A binder for this site on the tail terminator had to cover a chemically mixed surface, largely made of strands and the loops beside them. Nonpolar side chains lay among amides, hydroxyls and carboxylates, so the problem was to bury the oily patches without stripping polar groups of water and leaving them unpaired. All structures and effects on binding described here were computed, and none was tested experimentally.

Target sequence: MTLNKRIIEALESLGLPVVPWMDTQQYERCLIFNYSALPTGHADDTPAFELYLVQVHYICPSGYNSLTERKAVKRALFQAGFSWPEETPANDSAQKNRGNKQHYVFECQWLEGTDDGADEC

Starting binder, a helical miniprotein of 92 residues: MRLTLDEIIEFYRLVNRFYSSRFLGVEPTAAEFAEFIEELKRRVAERFGEKAELFGLDEFDFARYLAQGKTFHEIFQLYKQHSLRSAARYRQ

Predicted complex (target, then binder):
Amino acid sequence: MTLNKRIIEALESLGLPVVPWMDTQQYERCLIFNYSALPTGHADDTPAFELYLVQVHYICPSGYNSLTERKAVKRALFQAGFSWPEETPANDSAQKNRGNKQHYVFECQWLEGTDDGADEC
Amino acid sequence: MRLTLDEIIEFYRLVNRFYSSRFLGVEPTAAEFAEFIEELKRRVAERFGEKAELFGLDEFDFARYLAQGKTFHEIFQLYKQHSLRSAARYRQ
């Protein structure tokens, strides 16, 4: 199973659009994700694990009570095998969407075995 | 010079938060993207000092990917991956 599919399946129960890094202006509430692999190139053979650094963005209207959904994001990622997400409000005064929407960033890690993927649990 | 795993994660968080806070839900123009890249390099240099060079931020061929018709969002993901690959060579 790909990491894209793992993230989408983990978050689909929230009932929000879950999209990769793309234009999302059509959604009032949504989850947007990205990730990067940190390769390990120093083992004599194939490294045993690869670390994926995962970021999920949560957007909702300024008046929306986001607390339940924010908790659900963290729990859903953790139940799917990601590390417990760190939640941070986004704040960049130069940004166009400042003040019109809530924006929270959830950051976590995924460890994946680099041997033949037969051990995906 | 070497990088710890924590420093690499900190770099990743810094660059992702900066890009997403500025451009989330909006495709940047070429001028906005160029300005963003220069500001990103300044922030990384401010945060990491001499270690900033280990992320390879000046050694990425943006023009190659523009010629391939990639969006600026796609180019940023490739830039980030390049930087993490560079950093991995110096990991403790």

The binder met the target mainly through helix 1, the loop after it, and helix 5. Each variant was made from the best design so far, called the parent.

The first mutation, N16D, changed a helix 1 residue that hydrogen-bonded to the target's Asn34 and rested against its Gln55. Predicted affinity was conserved, and the parent was kept. The aspartate retained those contacts and added hydrogen bonds to the target's Gln55 and His57, but the cost of desolvating a charge may have cancelled the gain.

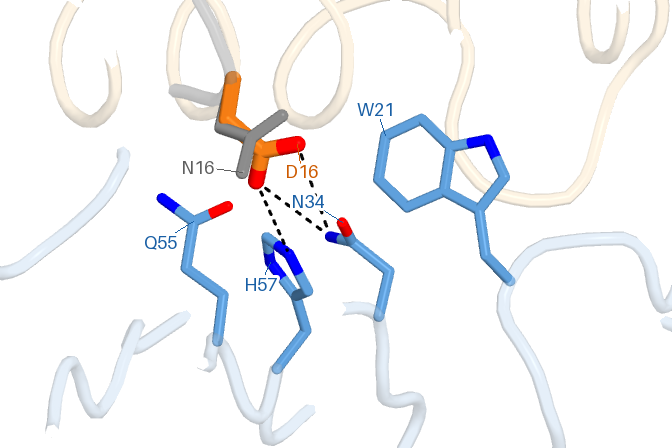
N16D beside the target's Trp21, Asn34, Gln55 and His57, with the old side chain gray, the new one orange and target residues blue. Dashes in these pictures mark polar contacts in a single prediction; a bond that most other predictions lack is treated as absent in the text.

I9Q/Y19F altered Ile9, which lay against the target's Leu53, and Tyr19, which lay against its Trp21. Relative to the parent, the pair greatly weakened the predicted association. No reliable binding pose emerged. Putting an amide against a leucine may have been costly, but the loss of the tyrosine hydroxyl could not be excluded as a cause.

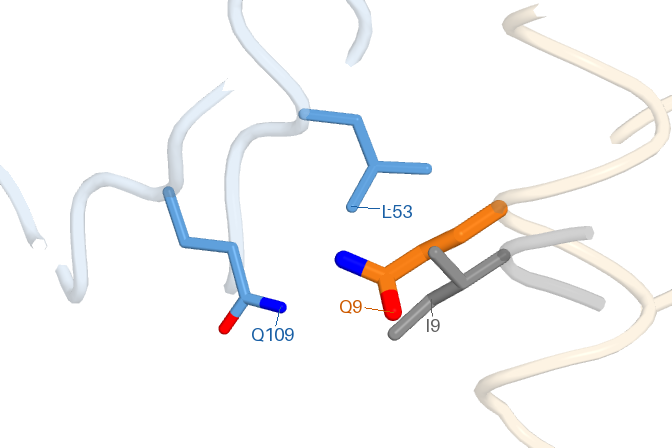
I9Q near the target's Leu53 and Gln109.

In helix 5, Q81T replaced a glutamine that hydrogen-bonded to the backbone of the target's Ala37. Modelled engagement was comparable to the parent's, and the mutation was not kept. The shorter threonine made no persistent contact, suggesting that this bond had been worth little.

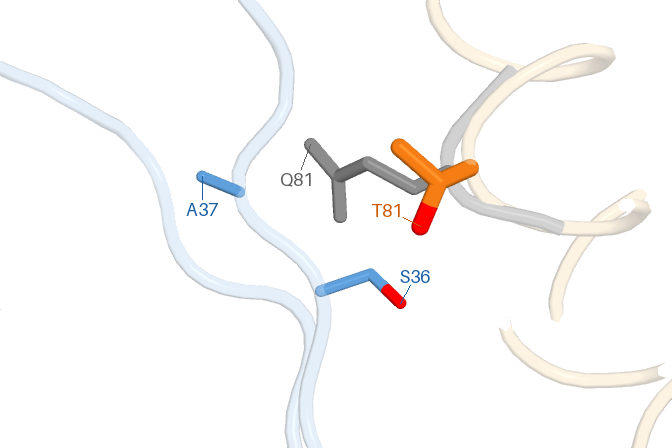
Q81T near the target's Ser36 and Ala37.

L24M/L84I changed the loop residue Leu24, nestled among the target's Ile32, His57, Ile59 and His103, and Leu84, which grazed target residues 36 to 38. The variant was predicted to be a worse binder. Met24 held only Ile59 and His103, while Ile84 remained in light contact. A poorer fit in the loop was plausible, although a β-branched isoleucine could also have strained helix 5.

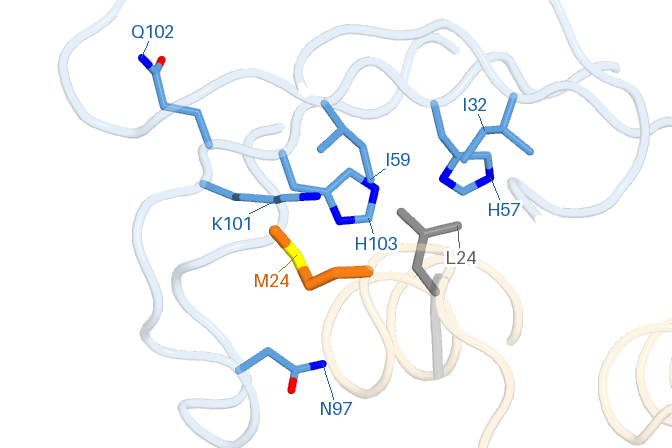
L24M among the target's Ile32, His57, Ile59 and His103.

Arg22, at the end of helix 1, only brushed the target's Asp92 and Ala94. Introducing R22H left the computed affinity about the same, so the parent stood. The histidine settled against the target's Ala94 and formed a backbone hydrogen bond to its Gln95, but the binder's Lys80 and Gln81 lost their hydrogen bonds, perhaps an even trade.

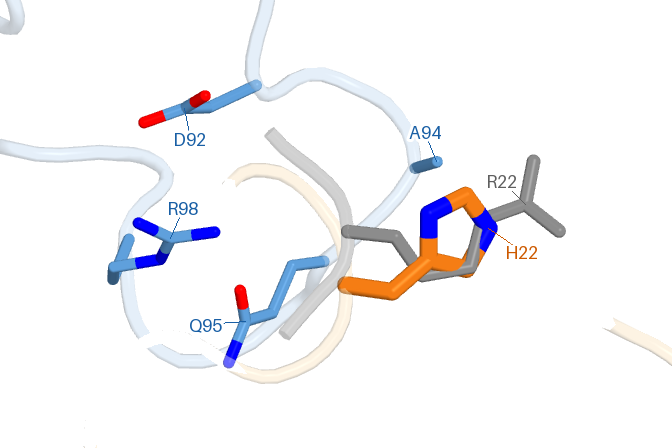
R22H beside the target's Asp92, Ala94, Gln95 and Arg98.

K80G removed the helix 5 side chain that hydrogen-bonded to the target's Asn34. The predicted association was far weaker than the parent's, and no pose could be assigned with confidence. Glycine both deletes side-chain bulk and destabilizes helices, so the result did not show that the hydrogen bond itself mattered.

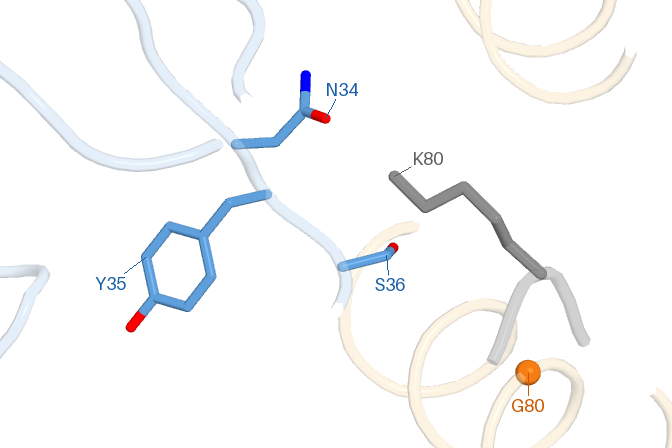
K80G laid onto the parent's pose, near the target's Asn34, Tyr35 and Ser36.

S20A took the hydroxyl from a helix 1 serine that sat against the target's Trp21. Modelled engagement improved, and this variant became the parent. Ala20 touched the target's Trp21 and His57 only lightly, while the binder's Asn16 now rested on Trp21. Alanine probably helped by favoring the helix and sparing a hydroxyl from burial.

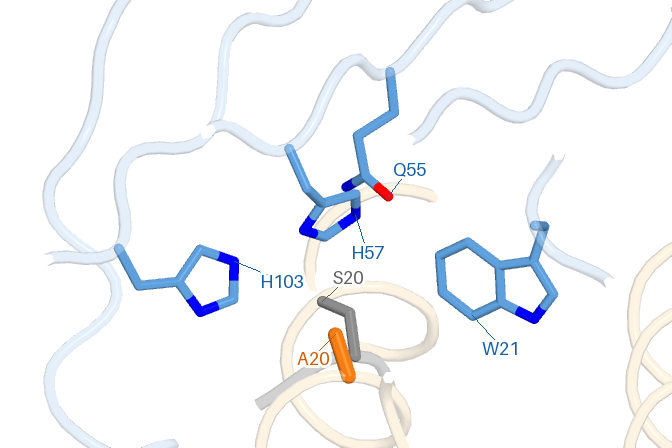
S20A near the target's Trp21, Gln55, His57 and His103.

I9Y put an aromatic ring in place of the isoleucine contacting the target's Leu53. By prediction, this was a poorer binder. The tyrosine kept that contact, reached the target's Gln109 and hydrogen-bonded to the backbone of its Glu107 and Cys108. The extra contacts did not explain the decline; the position may simply have suited a compact nonpolar side chain.

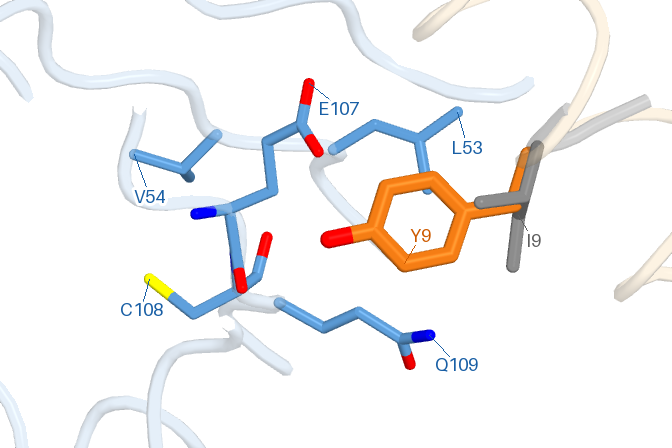
I9Y beside the target's Leu53, Glu107, Cys108 and Gln109.

Arg17 of helix 1 formed a salt bridge with the target's Glu107 and both leaned on and hydrogen-bonded to its Thr88. With R17Y, predicted affinity was compromised. The tyrosine touched the target's Ala90 instead, which apparently could not repay the loss of a positive charge beside an acidic patch.

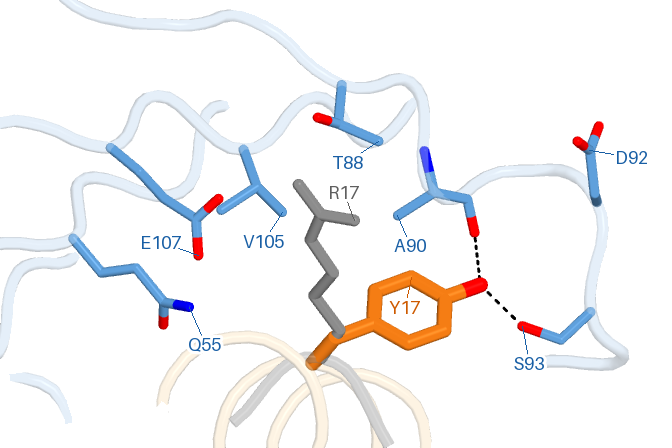
R17Y near the target's Thr88, Ala90 and Glu107.

A20L/F23L changed Ala20, in light contact with the target's Trp21 and His57, and Phe23, which skimmed its Lys96. Together they sharply weakened the computed association. Leu20 pressed against His57, which the binder's Leu24 no longer reached, and Leu23 made no lasting contact. Crowding at position 20 or loss of the aromatic ring could each have been responsible.

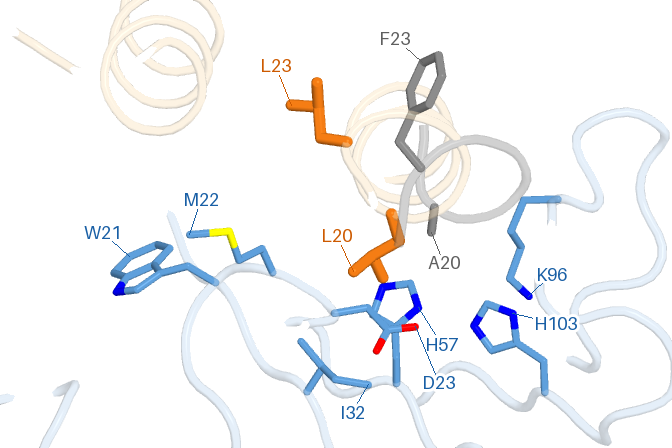
A20L/F23L near the target's Trp21, Ile32, His57 and Lys96.

F76V shortened a helix 5 residue whose ring lay against the target's Trp21. Modelled engagement fell far below the parent's. Valine lost contact with the target, and the binder's Tyr12 and Arg17 each gave up an interaction too. The ring probably both covered the tryptophan and supported the surrounding binder surface.

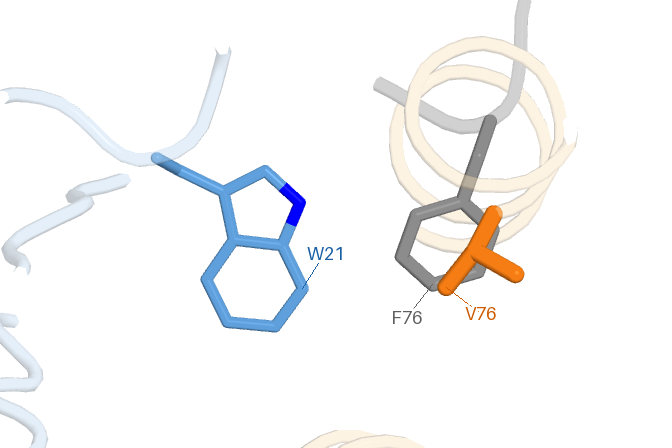
F76V beside the target's Trp21.

L24Q made the loop residue polar where it met the target's Ile32, His57 and Ile59. The variant was expected to bind much worse. The pose shifted, Gln24 merely grazed the target's Asn97 and His103, and the binder's Leu5 left the target's Leu51. An amide was presumably a poor partner for the isoleucines, and new contacts elsewhere did not compensate.

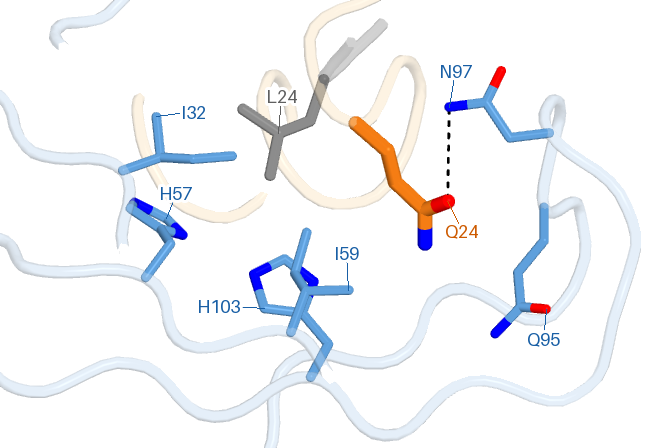
L24Q near the target's Ile32, His57, Ile59, Asn97 and His103.

D6E/R91L changed Asp6, which had no steady partner on the target, and Arg91, near the binder's C-terminus, which brushed the target's Leu38. Predicted affinity improved, and both mutations were carried forward. Glu6 stayed out of contact, and Leu91 lightly touched the target's Thr40 and His42. The binder's Tyr12 traded its hydrogen bond to the target's Leu53 backbone for bonds to Ser36, which the binder's Gln77 also engaged. That rearrangement may have helped, as may glutamate's greater helix propensity, but neither mutation could be credited alone.

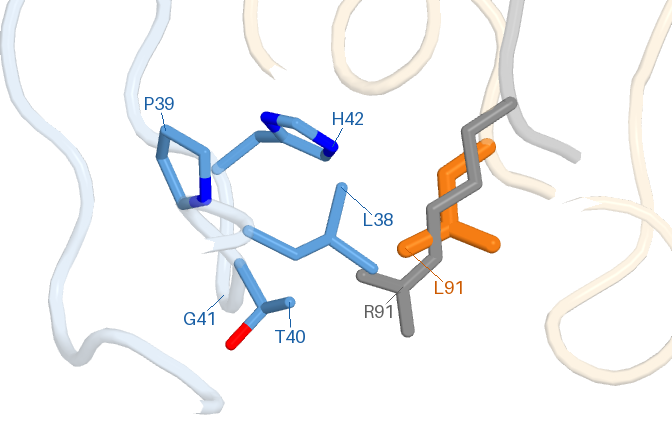
R91L beside the target's Leu38, Thr40 and His42.

L91F then enlarged the leucine that skirted the target's Thr40 and His42. Relative to the new parent, it greatly weakened the predicted association. Phenylalanine found no stable contact, and the binder's Tyr12, Asn16 and Gln77 lost hydrogen bonds. Why so peripheral a change had such reach was unclear.

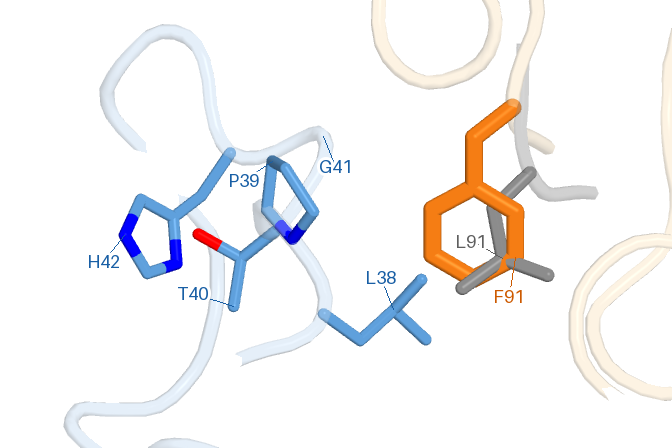
L91F near the target's Leu38, Thr40 and His42.

F23T replaced a phenylalanine that by now made only glancing contact with the target's Gln95. Modelled engagement was severely reduced. Threonine held no contact, the pose moved, and the binder's Tyr12 and Asn16 lost hydrogen bonds to the target's Ser36 and Gln55, respectively. The ring may have supported the binder's own structure next to Leu24, which could also account for the A20L/F23L result.

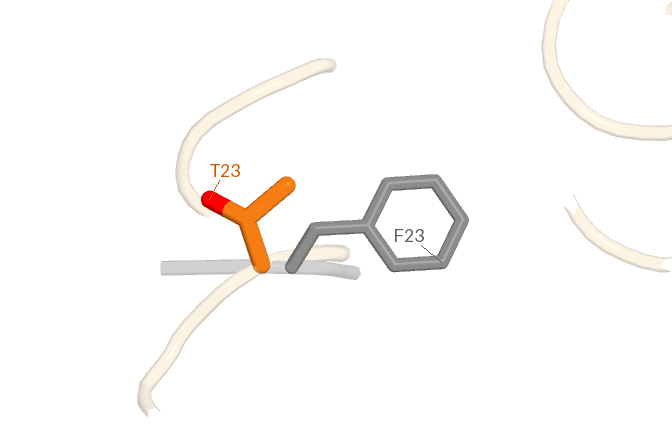
F23T with the parent laid onto the new pose and no target residue close enough to draw.

Q68E added a charge in helix 4, at a position with no steady target contact. The change was predicted to be neutral and was not retained. Glutamate likewise stayed clear of the target, which probably explained the indifference.

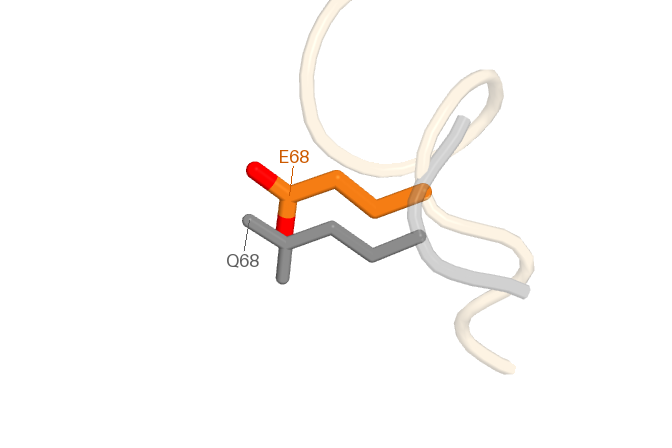
Q68E, with no target residue close enough to draw.

L24I/A67E changed Leu24, which contacted the target's Ile32, His57 and Ile59 and made a backbone hydrogen bond to its Gln95, along with Ala67, away from the interface in helix 4. Computed affinity dropped steeply. Ile24 kept Ile32 and His57 but exchanged Ile59 and Gln95 for the target's Arg98, while Glu67 made no contact. Leucine's particular shape seemed to matter, though Glu67 might have disturbed the fold.

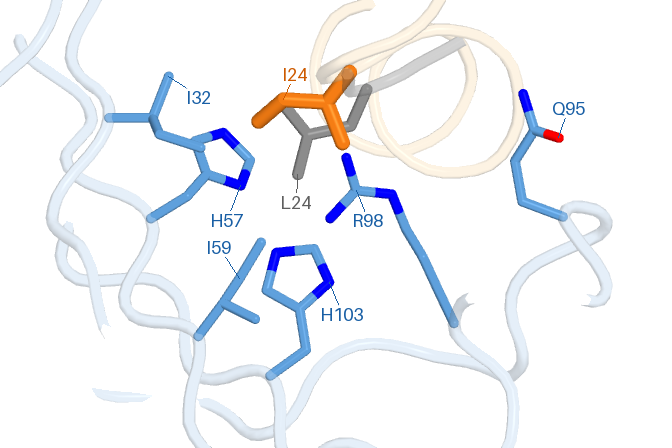
L24I among the target's Ile32, His57, Ile59 and Arg98.

K80M replaced the lysine bonded to the target's Asn34 with an uncharged side chain of similar length. This strengthened the predicted association, and the variant became the parent. Met80 only brushed the target's Ser36, while the binder's Tyr12 switched its hydrogen bonding from Ser36 back to the Leu53 backbone and rested on the target's Gln55. Read alongside K80G, this suggested that the position needed bulk or helical support, and that the charge had cost more than its hydrogen bond returned.

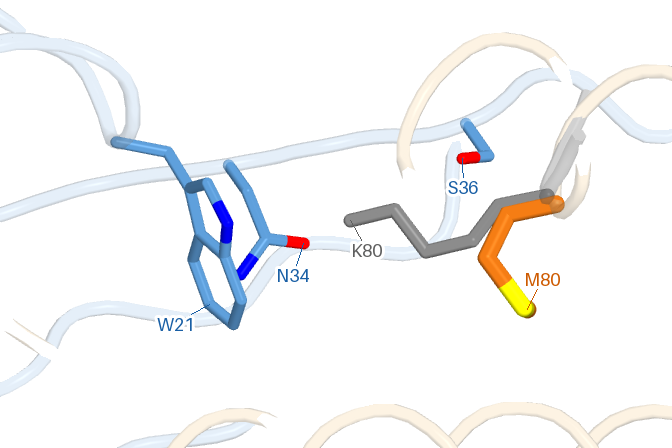
K80M near the target's Trp21, Asn34 and Ser36.

Y12M changed the helix 1 tyrosine that lay across the target's Ser36, Leu53 and Gln55 and hydrogen-bonded to its Asn34 and Leu53 backbone. The prediction was for a far worse binder. Methionine kept only the nonpolar contact with Leu53, probably because it offered neither a broad ring nor a hydroxyl.

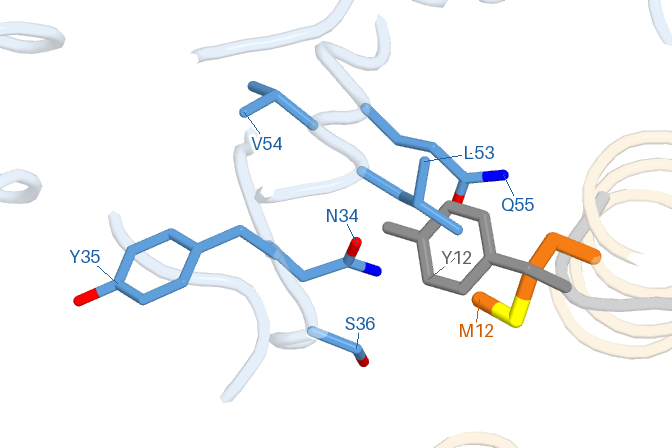
Y12M beside the target's Asn34, Ser36, Leu53 and Gln55.

The best design overall carried D6E/S20A/K80M/R91L. It was predicted to bind far better than the starting design, with a confidently modelled interface.

Final binder: MRLTLEEIIEFYRLVNRFYASRFLGVEPTAAEFAEFIEELKRRVAERFGEKAELFGLDEFDFARYLAQGKTFHEIFQLYMQHSLRSAARYLQ

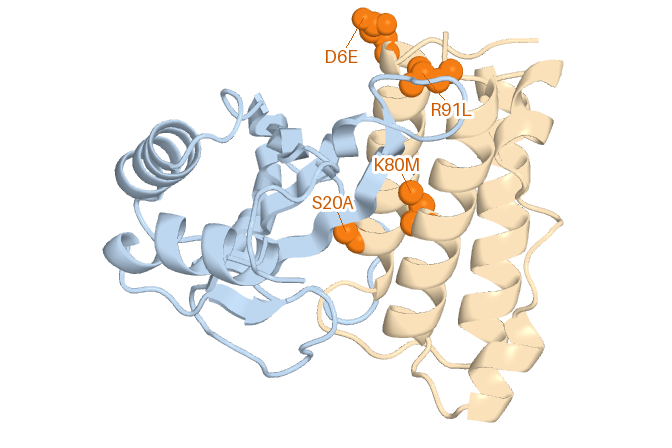
The final complex, with the target pale blue, the binder pale orange and the side chains that differ from the start shown as orange spheres.

The predictions favored a binder anchored by Tyr12, whose ring and hydroxyl matched the mixed surface around the target's Asn34 and Leu53. They favored compact nonpolar Ile9 against the target's Leu53, Leu24 against its Ile32, His57 and Ile59, and aromatic Phe76 by its Trp21. Positively charged Arg17 suited the target's acidic patch at Glu107, which the unvaried Arg13 also engaged, along with Glu86.

Around these anchors, the models preferred a small side chain at binder position 20, a long uncharged one at 80, phenylalanine at 23 and, less certainly, leucine at 91. They argued against a polar residue at 24, glycine at 80, shrinking the aromatic residues, and tyrosine at 9 or phenylalanine at 91. Added hydrogen bonds alone did not earn better predicted binding; the models instead favored keeping the anchors and tuning the residues around them.